The target was large ribosomal subunit protein uL16 from Pseudomonadota.

Target sequence: MLQPTRLKYRKQQKGRNTGIATRGNKVSFGEFGLKAVGRGRLTARQIEAARRAMTRHIKRGGRIWIRVFPDKPITEKPIQVRMGGGKGNVEYYIAEIKPGKVLYEMDGVPEELAREAFELAAAKLPIPTTFVVRQVGQ

Starting nanobody, numbered sequentially along the chain: QVQLQESGGGLVQAGGSLRLSCVASGRTHNSYLDVWFRQAPGKERKFVAAIMYDATKYAESVKGRFTISRDNAKNTVHLQMNSLKPEDTAVYYCHSHDLLRNKNYWGKGTQVTVSS

All structures and binding effects described here were computed, and none has been checked by experiment.

## Candidate 1: K57R

The CDR2 mutation K57R gave a predicted gain. Lys57 had rested against the target's Phe69 and formed a salt bridge with its Asp71. Arg57 preserved the positive charge but touched only Phe69 in this model, so the contacts did not explain the gain. The candidate became the running best.

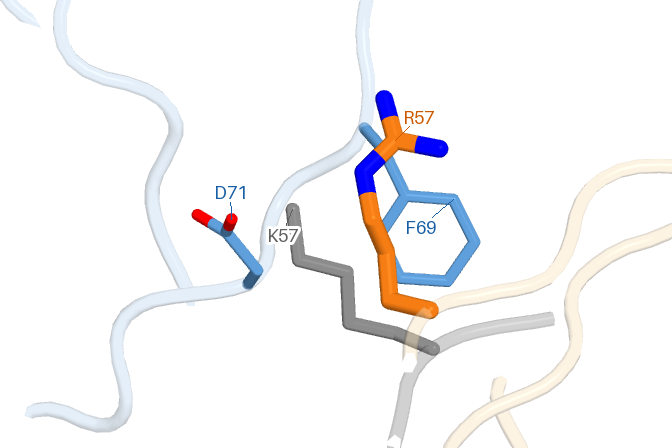
K57R beside target Phe69 and Asp71, with the old side chain in gray, the new one in orange and target residues in blue. Only one of the repeated predictions is pictured each time, with dashes for its possible hydrogen bonds; a bond that most other predictions lack is treated as absent in the text.

## Candidate 2: A50R

With A50R in CDR2, computed binding went down. Ala50 had contacted target Phe69. Arg50 did too, adding a salt bridge and a backbone hydrogen bond to target Asp71, which the binder's Arg57 now also touched. These additions did not account for a loss, although confining a long, charged side chain near another arginine may have been costly. Ala50 was retained.

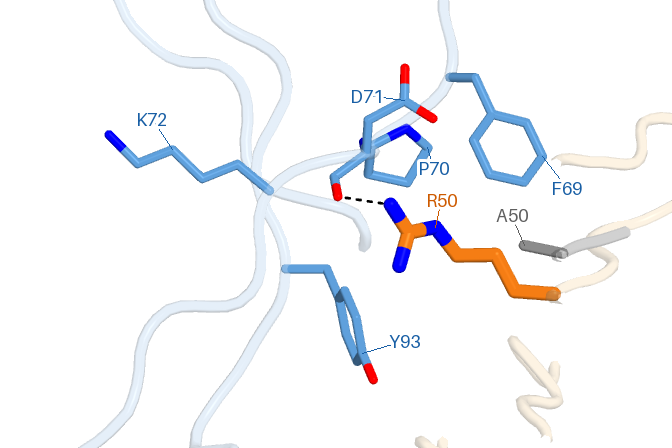
A50R with target Phe69, Pro70, Asp71, Lys72 and Tyr93.

## Candidate 3: H95F

H95F, in CDR3, was predicted to be severely damaging. His95 had lain against target Tyr93 and hydrogen-bonded to it, whereas the mutant could not be placed reliably on the target. Phenylalanine lacks the polar ring nitrogens of histidine, suggesting that this site needed more than an aromatic surface. The mutation was discarded.

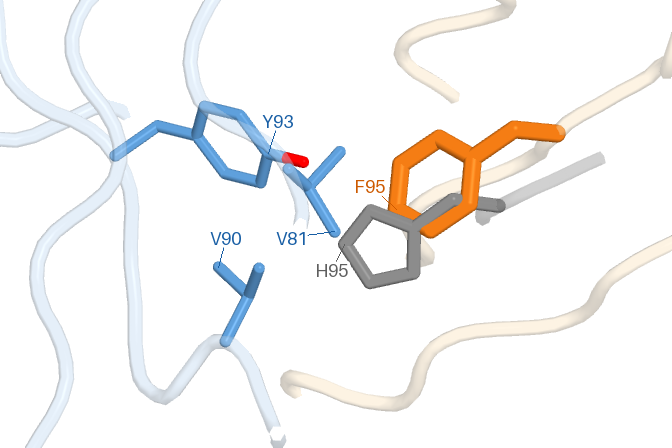
H95F with target Val81, Val90 and Tyr93.

## Candidate 4: A55S and H97Y

When A55S in CDR2 was combined with H97Y in CDR3, the modelled interface improved. Ser55 touched target Phe69, as alanine had. Tyr97 kept the histidine's contacts with target Tyr92 and Tyr93 and also reached the helix residues Ala44 and Arg45, while the binder's Leu99 gained a backbone hydrogen bond to Arg45. The longer side chain may have helped by spanning strand and helix, but neither mutation was tested alone. Both entered the running best.

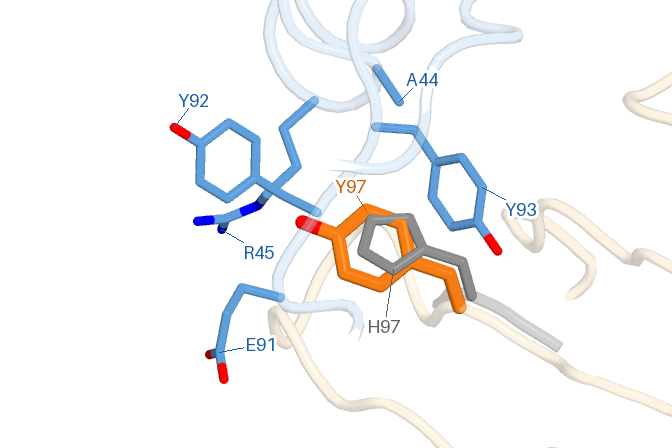
H97Y with target Ala44, Arg45, Tyr92 and Tyr93.

## Candidate 5: Y97Q

Y97Q in CDR3 was predicted to be tolerated, with essentially no change in binding. Gln97 only grazed target Ala44, Arg45, Glu91, Tyr92 and Tyr93, most of which the tyrosine had contacted closely. Extensive ring packing therefore seemed dispensable here, at least with a neutral, polar replacement. The running best kept Tyr97.

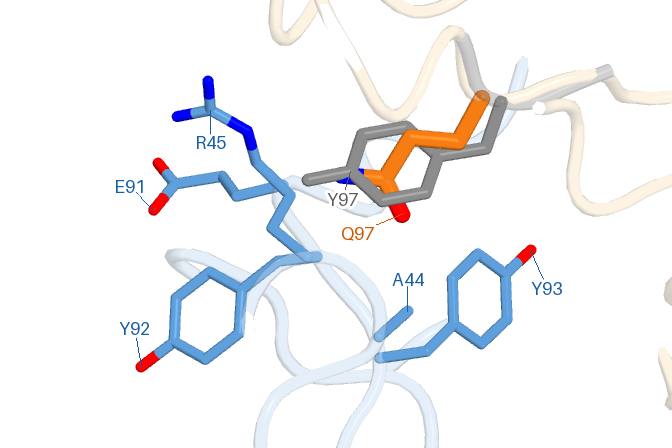
Y97Q among target Ala44, Arg45, Glu91, Tyr92 and Tyr93.

## Candidate 6: L33I and Y97E

Pairing L33I in CDR1 with Y97E in CDR3 produced a predicted loss. Like leucine, Ile33 contacted target Phe69 and Tyr93. Glu97 stayed against target Tyr92 and Tyr93 and hydrogen-bonded to the latter's backbone, but no longer reached Ala44 or Arg45. The binder's Leu100 also lost its backbone hydrogen bond to Arg45. A charge beside the aromatic rings, or the branching of isoleucine, could have been responsible. Neither mutation was kept.

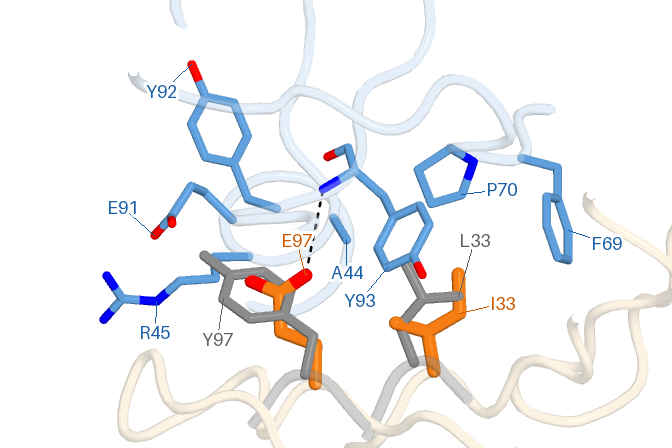
L33I and Y97E with target Ala44, Arg45, Phe69, Tyr92 and Tyr93.

## Candidate 7: H95M

The modelled interface deteriorated with H95M in CDR3. Met95 still touched target Tyr93, but lacked the histidine's hydrogen bond to it and the contact with target Val90. Other interactions disappeared too: binder Val35 with target Tyr93, binder Tyr97 with target Arg45, and the hydrogen bond from binder Asn104 to the target's Glu91 backbone. Together with H95F, this suggested that a compact, polar ring helped to position the surrounding residues. His95 remained.

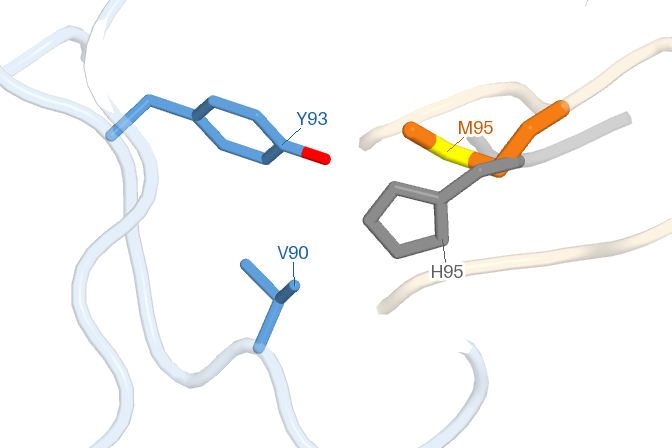
H95M beside target Val90 and Tyr93.

## Candidate 8: Y97W

Y97W in CDR3 caused a large predicted loss. Trp97 kept contact with target Tyr92 and Tyr93 but exchanged Ala44 and Arg45 for Val90 and Glu91. The binder's Asn104 lost its hydrogen bonds to the backbone of those last residues, and its Leu100 lost the backbone bond to Arg45. The bulky indole had probably intruded on the space used by Asn104, and it was not carried forward.

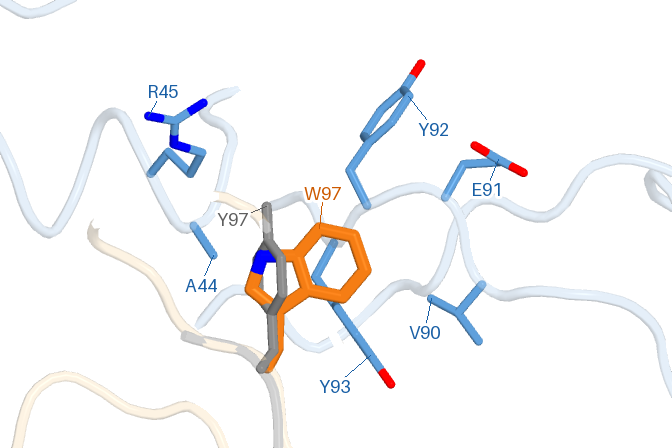
Y97W with target Ala44, Arg45, Val90, Glu91, Tyr92 and Tyr93.

## Candidate 9: N104Y

After N104Y in CDR3, computed binding went down sharply. Asn104 had hydrogen-bonded to the target backbone at Val90 and Glu91. Tyr104 bonded instead at Glu91 and Tyr92 and leaned on Glu91, while binder His95 lost contact with target Val90 and binder Tyr97 with target Tyr92. The short amide apparently met this backbone at a distance that a long ring could not match without disturbing its neighbours. Asn104 stayed.

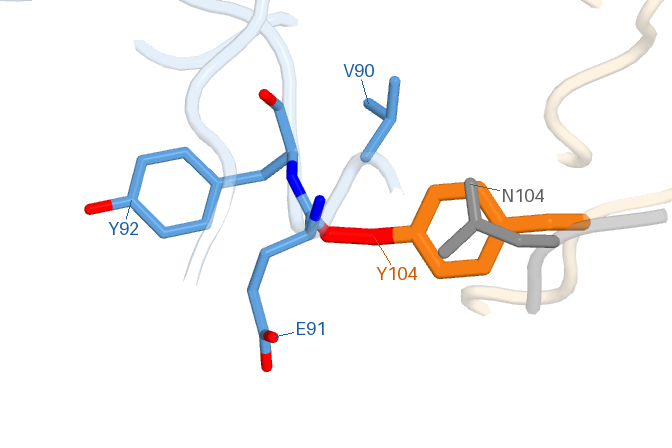
N104Y along target Val90, Glu91 and Tyr92.

## Candidate 10: Y97F and L100I

The CDR3 mutations Y97F and L100I were together predicted to be damaging. Phe97, lacking the hydroxyl, retained target Ala44, Tyr92 and Tyr93 but lost Arg45. Leu100 had made a backbone hydrogen bond to target Arg45 and lain against Arg52, whereas Ile100 merely brushed them. The binder's Leu99 also lost its backbone bond to Arg45. A looser hold on the helix was a plausible cause, though it could not be assigned to either mutation. Both were dropped.

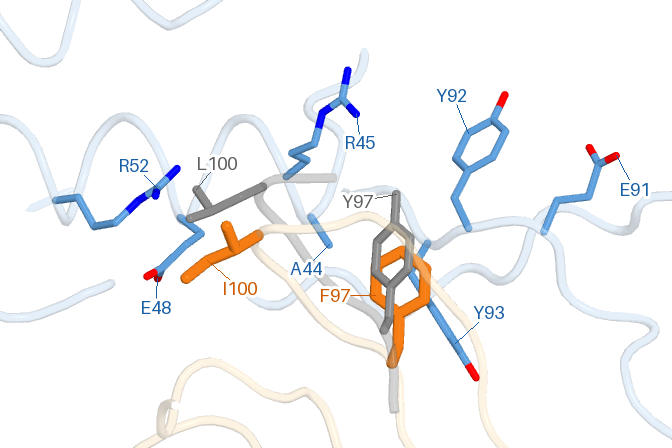
Y97F and L100I with target Ala44, Arg45, Arg52, Tyr92 and Tyr93.

## Candidate 11: N102D

N102D in CDR3 left computed binding about the same. Asp102 touched target Arg45 as asparagine had, and the binder's framework Trp106 picked up a contact with target Gly88. No salt bridge formed with Arg45, which may explain why the negative charge brought no benefit. The running best was unchanged.

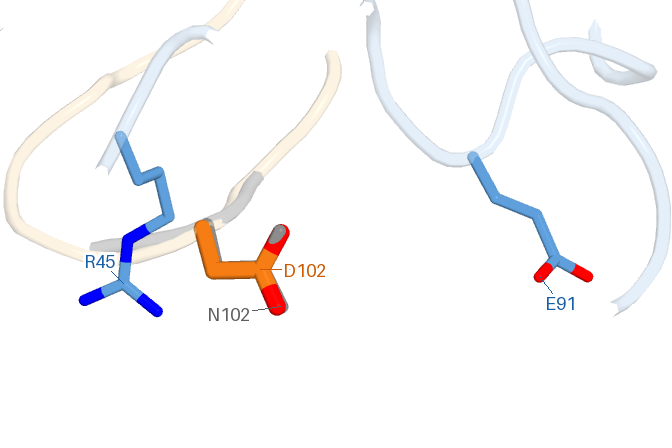
N102D near target Arg45 and Glu91.

## Candidate 12: L99G and N104S

With L99G and N104S, both in CDR3, the modelled interface deteriorated greatly. Leu99 had covered target Ala44, Arg45 and Glu48 and made a backbone hydrogen bond to Arg45; glycine scarcely reached the helix. Ser104 lost the asparagine's bonds to the target's Val90 and Glu91 backbone. The binder shifted, and its Val35, His95 and Tyr97 all lost contacts. Shortening both side chains probably removed support at separate points, but their shares were unresolved. Neither mutation was retained.

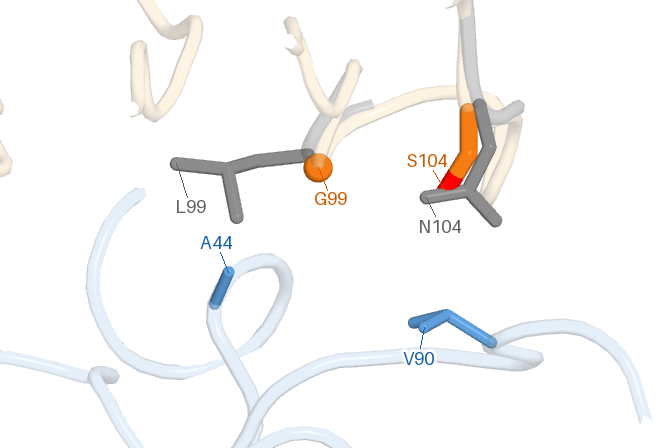
L99G and N104S near target Ala44 and Val90, with the old binder superimposed on the new pose.

## Candidate 13: Y53N

Y53N in CDR2 was predicted to be advantageous. Tyr53 had hydrogen-bonded to the target's helix residues Glu48 and Arg51 and pressed against both. Asn53 preserved that hydrogen bonding, gave up the packing against Glu48 and touched target Ile66, while the binder's Met52 reached target Ile47. The smaller amide may have satisfied the charged pair while letting CDR2 settle closer. This candidate became the running best.

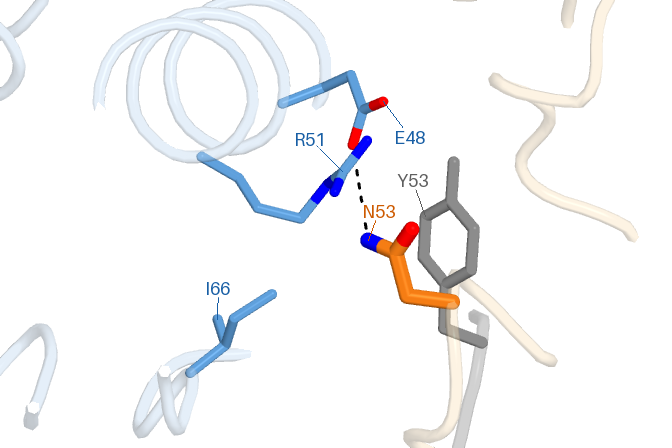
Y53N with target Glu48, Arg51 and Ile66.

## Candidate 14: S31N and H95M

Combining S31N in CDR1 with H95M in CDR3 led to a large predicted loss. Ser31 had hydrogen-bonded to target Glu48, and His95 to target Tyr93, but the double mutant yielded no dependable binding geometry. H95M had already been unfavorable in an earlier background, so the effect of S31N itself remained uncertain. Both were set aside.

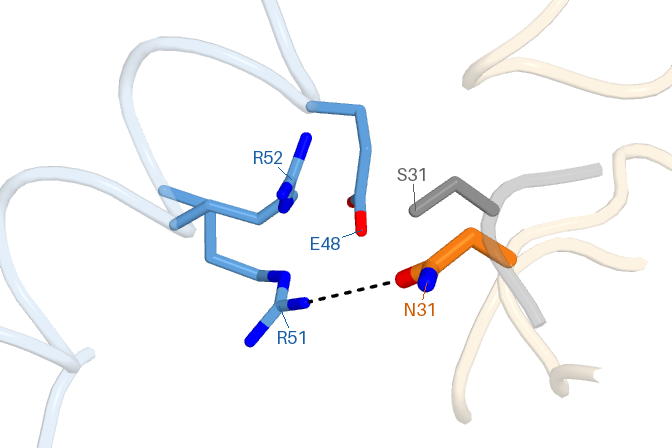
S31N near target Glu48, Arg51 and Arg52.

## Candidate 15: R57F and L99F

R57F in CDR2 and L99F in CDR3 sent computed binding steeply down. In the running best, Arg57 had formed a salt bridge with target Asp71; Phe57 touched Phe69 and Asp71 but could not pair with the charge. Phe99 kept the leucine's contacts with target Ala44 and Glu48 and its backbone bond to Arg45, but no longer packed against Arg45. Binder Ser31 lost target Glu48, and binder Asn53 lost its hydrogen bond to target Arg51. The missing charge, crowding at the helix, or both may have contributed. Neither mutation was adopted.

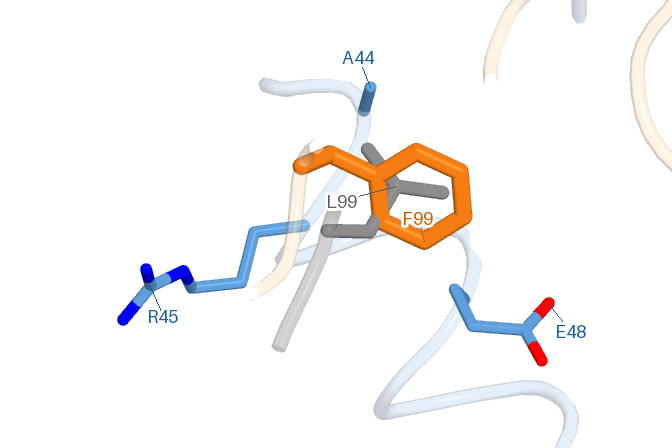
L99F against target Ala44, Arg45 and Glu48.

## Final design and target preferences

The best design overall was candidate 13, carrying Y53N, A55S, K57R and H97Y. Its interface was modelled with confidence and showed a large predicted gain over the start.

Final sequence: QVQLQESGGGLVQAGGSLRLSCVASGRTHNSYLDVWFRQAPGKERKFVAAIMNDSTRYAESVKGRFTISRDNAKNTVHLQMNSLKPEDTAVYYCHSYDLLRNKNYWGKGTQVTVSS

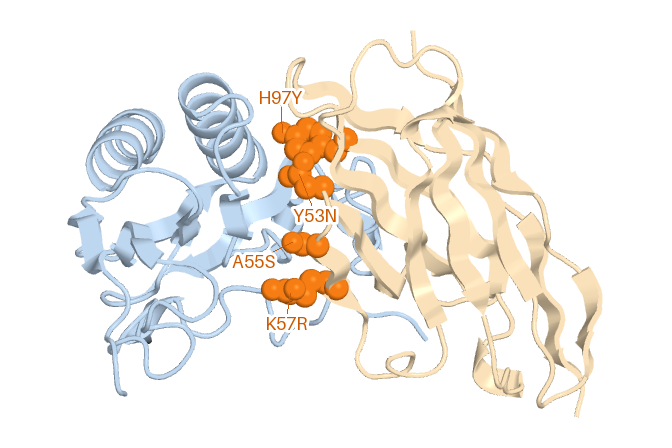
The final complex, with the target in pale blue, the binder in pale orange and side chains that differ from the start as orange spheres.

At the target's Val90 to Tyr93 segment, the predictions favored polar binder residues of the right size: His95 bonding to Tyr93, Asn104 meeting the backbone, and neutral, polar tyrosine or glutamine at 97. They disfavored nonpolar replacements at 95 and added bulk such as Trp97 or Tyr104.

Along the target helix, they favored the small amide of binder Asn53 at Glu48 and Arg51. The best design also kept Ser31 bonded to target Glu48, and Leu99 and Leu100 with their backbones bonded to target Arg45, although these binder residues were changed only in pairs.

Around target Phe69, the favored binder surface comprised nonpolar Leu33, Ala50 and Met52, a small residue at 55, and Arg57 within reach of target Asp71. Arginine at 50 was disfavored despite its salt bridge, so new contacts alone were a poor guide to predicted binding.